# Fitting a helical minibinder to a greasy, acidic surface

How does a small protein grip a surface that mixes oily side chains with negative charges? Nonpolar groups gain from being shielded from water, while carboxylates are costly to bury without a polar partner. A site on the Verruc_Plancto-restricted protein of a Verrucomicrobiota bacterium poses this problem for our binder, which has 63 residues and two helices. Every structure and binding effect described here is computed, and none is measured.

Target sequence: MPDEKFTTAVENIIARDQRYHPDSYDFVQSALIYTQEKIKQTRGKIGHVSGQELLEGIKEYALNEFASMATMVFAEWGITRCEDFAEIVFNMVEEGMLSKTDQDSKEDFRKGFDFYEAFTKPFLPPSKR

Starting binder: MPPEEFEALKKFAKFLRRKIKELAQEFMQTDDGDDEERERLLKIFLRLYAELRKYRRRLRREQ

The two are predicted to dock like this:
Amino acid sequence: MPDEKFTTAVENIIARDQRYHPDSYDFVQSALIYTQEKIKQTRGKIGHVSGQELLEGIKEYALNEFASMATMVFAEWGITRCEDFAEIVFNMVEEGMLSKTDQDSKEDFRKGFDFYEAFTKPFLPPSKR
Amino acid sequence: MPPEEFEALKKFAKFLRRKIKELAQEFMQTDDGDDEERERLLKIFLRLYAELRKYRRRLRREQ
Repeated sequence: MPDEKFTTAVENIIARDQRYHPDSYDFVQSALIYTQEKIKQTRGKIGHVSGQELLEGIKEYALNEFASMATMVFAEWGITRCEDFAEIVFNMVEEGMLSKTDQDSKEDFRKGFDFYEAFTKPFLPPSKR
Repeated sequence: MPPEEFEALKKFAKFLRRKIKELAQEFMQTDDGDDEERERLLKIFLRLYAELRKYRRRLRREQ
């Protein structure tokens, strides 16, 4: 998506939903691209990314990008649980930045990973894990 | 854009990525109760990450 269209789309979203920092939308789009590339390598072809596949990709991508800082970065963006990623994704779908199938729902994100287990616990000293 | 400029953007993006990783490592070594230092590191991290995103967007446009 061209930068101008992406920026305008995010501005439109923020005008009606101020829960999440604008940078979170760029992050999720990048995480989706990352996930699509991994799935392409595994399946040998491009296909739709399920909500659960996207959540796993977000977790991996966030650890790659933020490491021990991930929880604090996400908190700064208003993201404290996987359901927040669902809200971001569906805002992007509503704005036409992403597409979804009839089988996609926010409920897929409620059974996502625990932020403490994913982003904090791996970086604690062994005695505190 | 000219090839020299494209390569310079790639090198600077890699430099920013390296600095971001160094900050994450420093954060991991910071005492959990040192809120001032942790906040300082977070602010620097977010600023560098914002810059990295700008360079990554420019590089994508030039593909």

Each candidate adds mutations to the template, meaning the best design so far. Mutations always refer to the binder.

## 1. F27H+M28A+R53A

In what direction, if any, would F27H+M28A+R53A move predicted binding?

Result: Sharply downward. In the template, binder F27 and M28 rest against a target patch formed by S68, M69, M72 and F123, while binder R53 forms salt bridges with target D23 and D26. The candidate cannot be placed reliably on the target, so its contacts offer no explanation. The starting design remains the template.

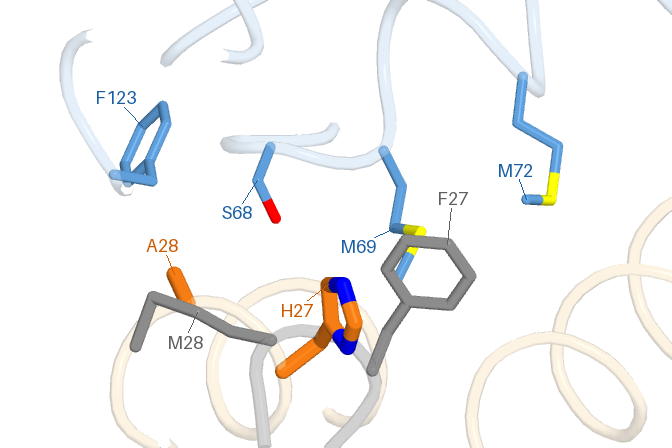
F27H and M28A beside target S68, M69, M72 and F123, with old side chains in gray, new ones in orange and target residues in blue. Here and below, any dashes link polar atoms that lie close in one sampled model; the text counts only contacts that most of the models share.

## 2. M28A+L41Y+F45V

Compare M28A+L41Y+F45V with the template: which is predicted to bind more tightly?

Result: The candidate. Binder Y41 settles against target M69, which leucine only grazed. Binder V45 keeps target F66 and M69 but lets go of V73, and binder A28 loses target F123 and most contact with S68. Elsewhere, binder A24, L46 and R56 gain target M69, W77 and Y61, respectively. Trimming bulk may let the helices seat better, though no mutation is tested alone. All three carry forward.

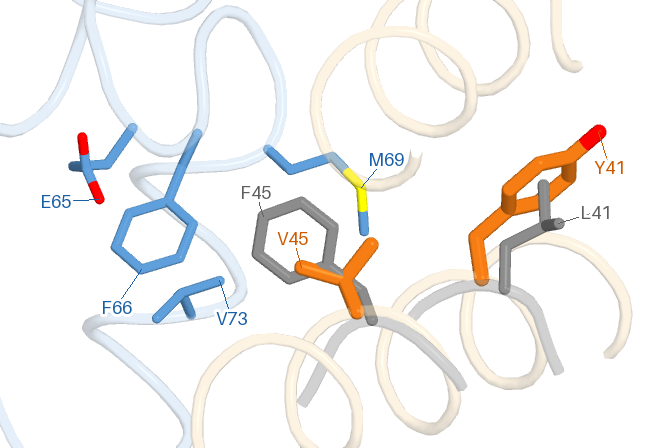
F45V and L41Y with target E65, F66, M69 and V73.

## 3. R17K+R53A

Should we expect R17K+R53A to bind more weakly than the template, or more strongly?

Result: More strongly, by prediction. Like the arginine, binder K17 pairs with target E65 and hydrogen-bonds to the N64 backbone. Binder A53 gives up the salt bridge to target D23 but still lies against D26. Binder Y49, R57 and R60 gain contacts with target F27, D26 and S30, respectively, perhaps because alanine lets the second helix approach more closely. Both mutations join the template.

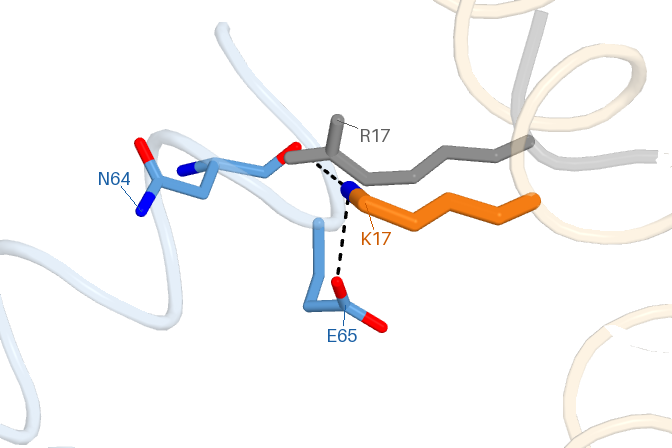
R17K with target N64 and E65.

## 4. L46M+A53T+R56L

Is L46M+A53T+R56L harmful or helpful to the modelled complex?

Result: Very harmful. In the template, binder L46 nestles among target V73, E76 and W77, and binder A53 meets target D26. Binder R56 hydrogen-bonds to target Y61 and pairs with E65. Leucine cannot make those polar bonds, and threonine may crowd its neighbors, but no dependable arrangement emerges in which to check either idea.

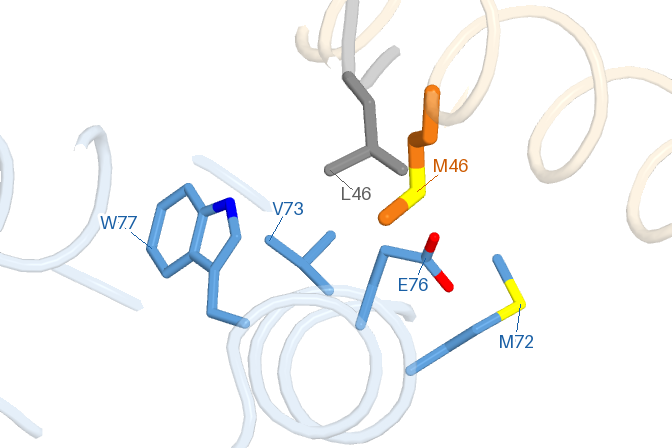
L46M with target M72, V73, E76 and W77.

## 5. I20V+L42F+A50E

Which way, if at all, does I20V+L42F+A50E shift computed binding?

Result: Far downward. Binder V20 still meets target F66, and binder F42 adds target M69 and E76 to leucine's contacts. Yet binder K17, A24 and L46 lose their links to target E65, M69 and W77, respectively. The ring may wedge the surfaces apart. Binder E50, though only skimming target D23 as alanine did, also brings like charges near each other.

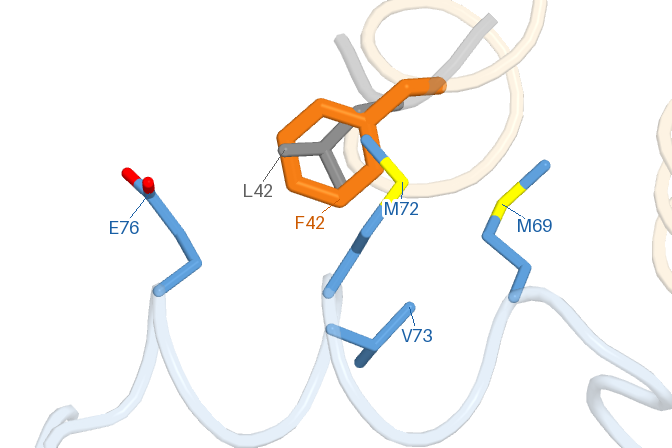
L42F with target M69, M72, V73 and E76.

## 6. I20V+R60H

Which has the tighter predicted grip, I20V+R60H or the template?

Result: The template, by a wide margin. Binder H60 retains target I33 but loses arginine's salt bridge to D26 and hydrogen bond to S30, as might be expected of a shorter, mostly uncharged side chain. Binder V20 keeps target F66 but may fill the space less well. Either mutation could be responsible.

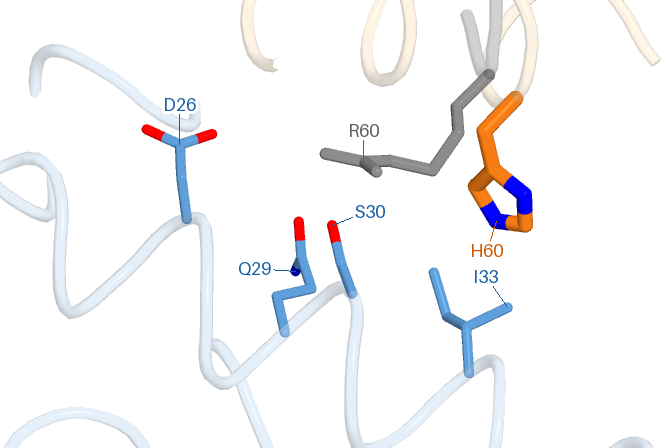
R60H with target D26, Q29, S30 and I33.

## 7. A24I+R61A

Would A24I+R61A make predicted binding weaker or stronger?

Result: Stronger, most likely. Where alanine reached only target M69, binder I24 also covers F66, plausibly filling spare hydrophobic space. Binder A61 touches target P2 just as arginine did. Binder L42 gains target E76, and binder R60 trades its hydrogen bond with target S30 for contact with Q29. The pair shares the credit and enters the template.

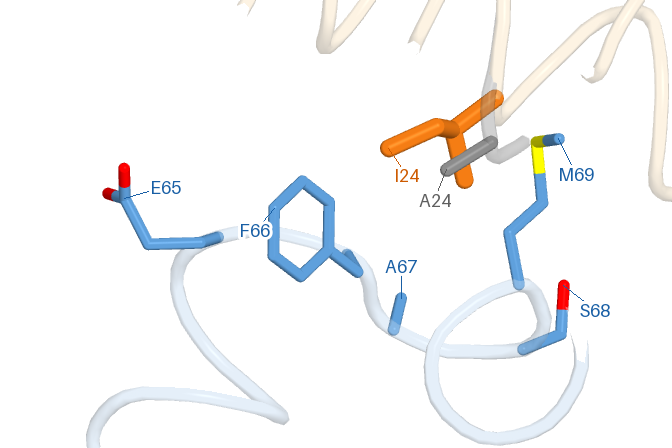
A24I with target E65, F66, A67, S68 and M69.

## 8. F27H+A50S+R58K

Does F27H+A50S+R58K hurt or help the predicted complex?

Result: Neither; it is roughly neutral. Binder H27 keeps target M72 but loses M69. Binder S50 hydrogen-bonds to target D23, and binder K58 forms a salt bridge with target D3, where their predecessors hardly made contact. Such bonds may do little more than replace bonds to water. The template stays.

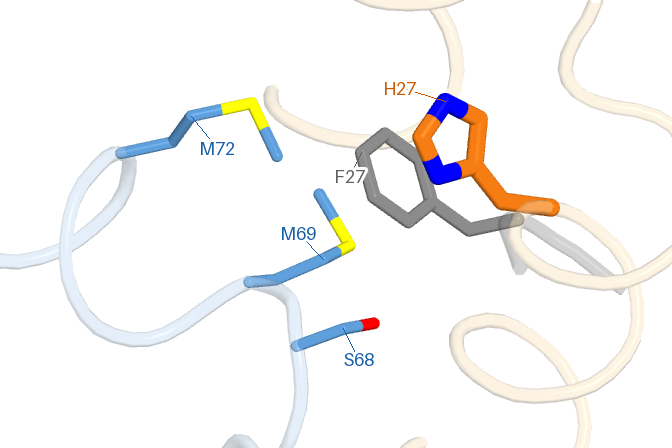
F27H with target S68, M69 and M72.

## 9. K17L+F27M+R57A

In what direction, if any, would K17L+F27M+R57A move modelled affinity?

Result: Steeply downward. Binder M27 preserves contact with target M69 and M72, but binder L17 cannot pair with target E65 as lysine did. Binder A57 forfeits arginine's salt bridges to target D3 and D26, along with its contact with F6. Removing positive charges from this acidic surface is a likely cause, though their separate shares are unknown.

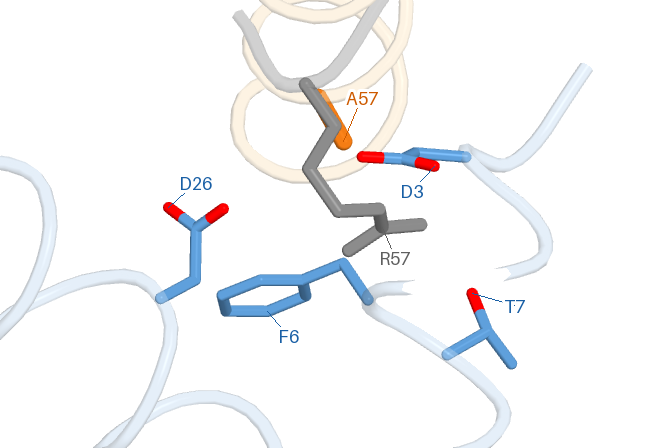
R57A with target D3, F6, T7 and D26.

## 10. F27H+A50S

Set F27H+A50S beside the template: which is expected to bind more tightly?

Result: Neither; they look equivalent. This time binder H27 touches target M69 and M72, as phenylalanine does, and binder S50 again adds a hydrogen bond to target D23. Comparison with candidate 8 suggests that R58K contributed little there. The template is unchanged.

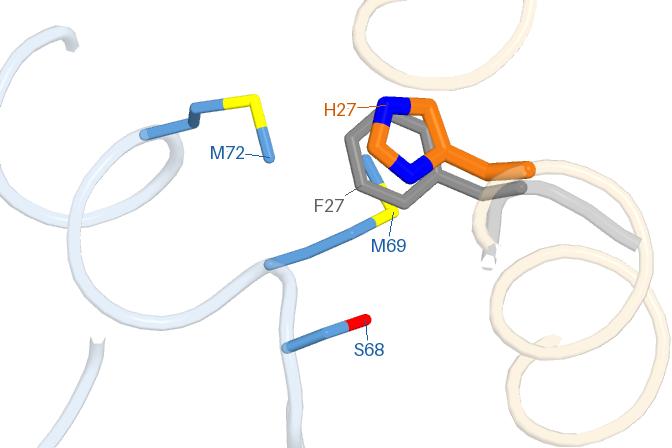
F27H beside target S68, M69 and M72.

## 11. I24V+A50W+A61G

Would I24V+A50W+A61G be a weaker or a stronger binder than the template?

Result: Much weaker, by prediction. Binder V24 still reaches target F66 and M69, binder W50 makes fuller contact with target D23, and binder G61 nearly loses target P2. Binder R60 even gains hydrogen bonds to target Q29 and S30. These contacts do not explain so large a drop. Thinner packing by valine, crowding by tryptophan and a helix loosened by glycine are all possible.

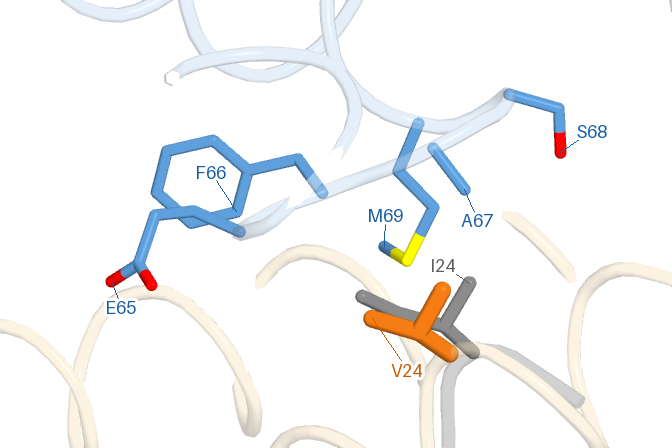
I24V with target E65, F66, A67, S68 and M69.

## 12. E22D+R58K

Is E22D+R58K harmful or helpful to computed binding?

Result: About neutral. Binder position 22 has no lasting contact with the target in either form, and binder K58 loses only arginine's faint touch on target D3. Both mutations preserve charge outside the main interface, which probably explains their small effect. Neither is kept.

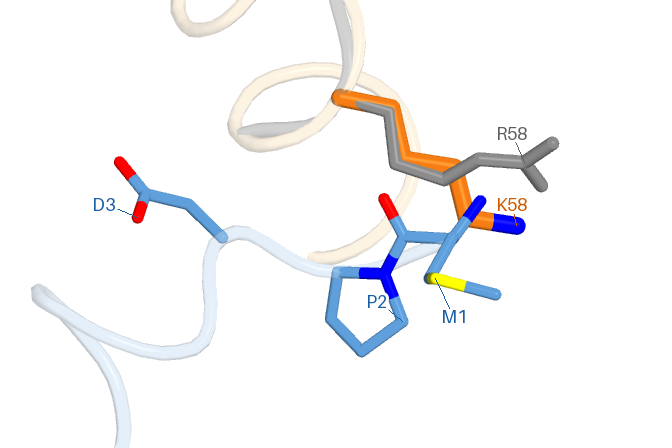
R58K with target M1, P2 and D3.

## 13. Y41F+R56E+R60V

Where, if anywhere, does Y41F+R56E+R60V take predicted affinity?

Result: Downward. Binder position 41 only brushes target M69 with either ring. Binder E56 loses target Y61 and E65, while binder V60 loses target D26, Q29 and I33. The salt bridge from binder K17 to target E65 also disappears. The lost arginines seem the likelier cause, since neither replacement complements an acid.

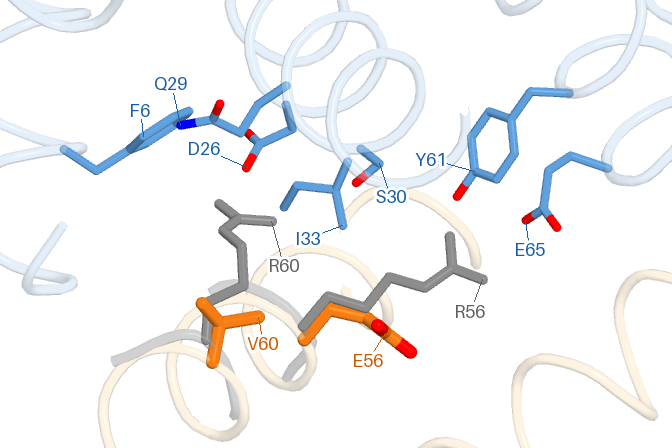
R60V and R56E with target F6, D26, Q29, S30, I33, Y61 and E65.

## 14. R56Q+R60E

Between R56Q+R60E and the template, which is modelled to hold the target more tightly?

Result: The template. Binder Q56 and E60 merely graze target S30 and I33, respectively, and the arginines' bonds to target Y61, E65 and D26 are gone. Binder K21 gains a hydrogen bond to the target's N64 backbone, but binder K17 loses its salt bridge. Polarity alone apparently cannot replace long, positive side chains here.

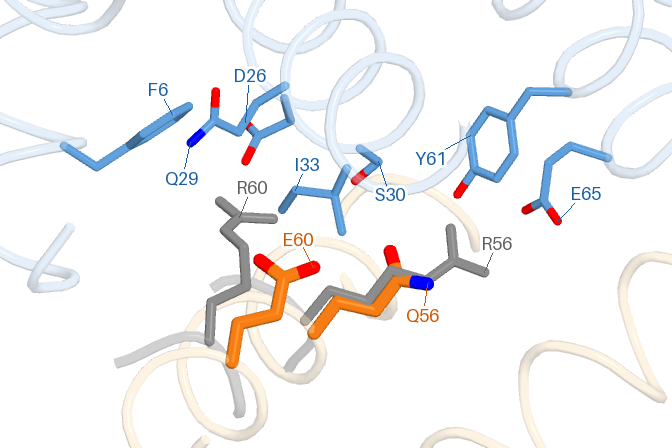
R60E and R56Q with target F6, D26, Q29, S30, I33, Y61 and E65.

## 15. Y41H+R57I

Is binding by Y41H+R57I expected to be weaker or stronger than the template's?

Result: Weaker, most likely. Binder H41, like tyrosine, scarcely reaches target M69. Binder I57 still leans on target D3 and F6 but cannot form arginine's salt bridges to D3 and D26. Binder R56 picks up target D26, yet binder K17, L46 and Y49 all lose interactions. This suggests that position 57 needs charge as well as bulk.

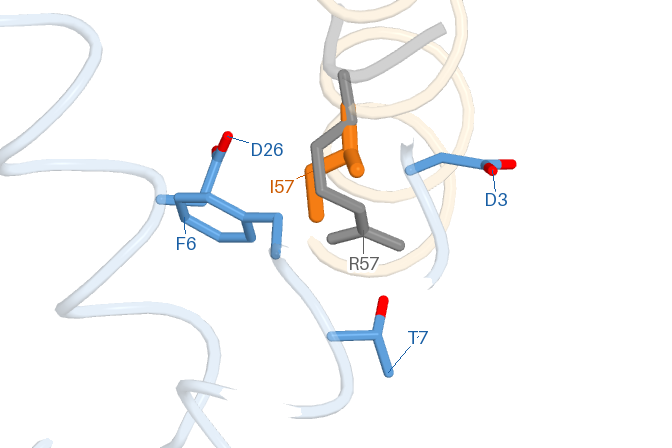
R57I with target D3, F6, T7 and D26.

## 16. L42K+L52N+R60P

Does L42K+L52N+R60P harm or help the modelled complex?

Result: It harms it. Binder K42 gains a salt bridge to target E76 but gives up M69 and V73. Binder N52 loses a slight contact with target E65. Binder P60 abandons target D26, Q29 and I33, and may disrupt its helix. New bonds from binder R56 to target D26 and S30 apparently do not compensate, and binder I24, Y49 and A53 also shed contacts.

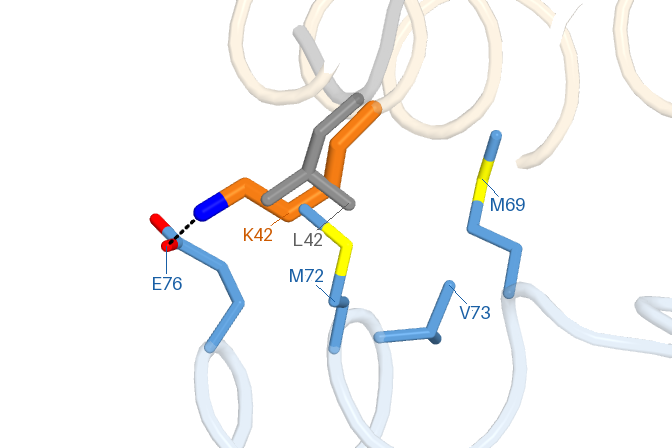
L42K with target M69, M72, V73 and E76.

## What this target wants from a binder

Candidate 7 is the best design overall and is predicted to bind far better than the start. It carries R17K+A24I+M28A+L41Y+F45V+R53A+R61A.

Final binder: MPPEEFEALKKFAKFLKRKIKELIQEFAQTDDGDDEERERYLKIVLRLYAELAKYRRRLRAEQ

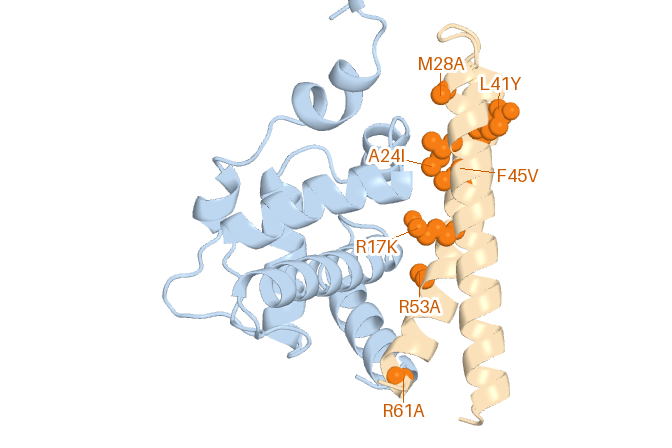
The whole final complex, with the target in pale blue, the binder in pale orange and side chains that differ from the start as orange spheres.

Because mutations come in groups, preferences at single positions are inferences. The predictions favor a hydrophobic center in which binder I24, F27, L42, V45, L46 and Y49 cover target F66, M69, M72, V73 and W77. Fit seems to matter more than size: the improved designs have a larger side chain at binder position 24 but smaller ones at 28, 45 and 53. Binder position 27 tolerates histidine in the final background, at least alongside A50S.

Around that center, the predictions favor long, positive side chains facing the target's acids. Binder K17 and R56 pair with target E65, binder R57 with target D3 and D26, and binder R60 with target D26. Not every charge is needed, since alanine serves at binder positions 53 and 61, and added polar bonds from 50 and 58 bring no clear gain.

The predictions argue against neutralizing or reversing the charges at binder positions 56, 57 and 60. They also disfavor candidates with phenylalanine or lysine at 42, valine at 20, glutamate or tryptophan at 50, or proline or glycine near the end of the second helix.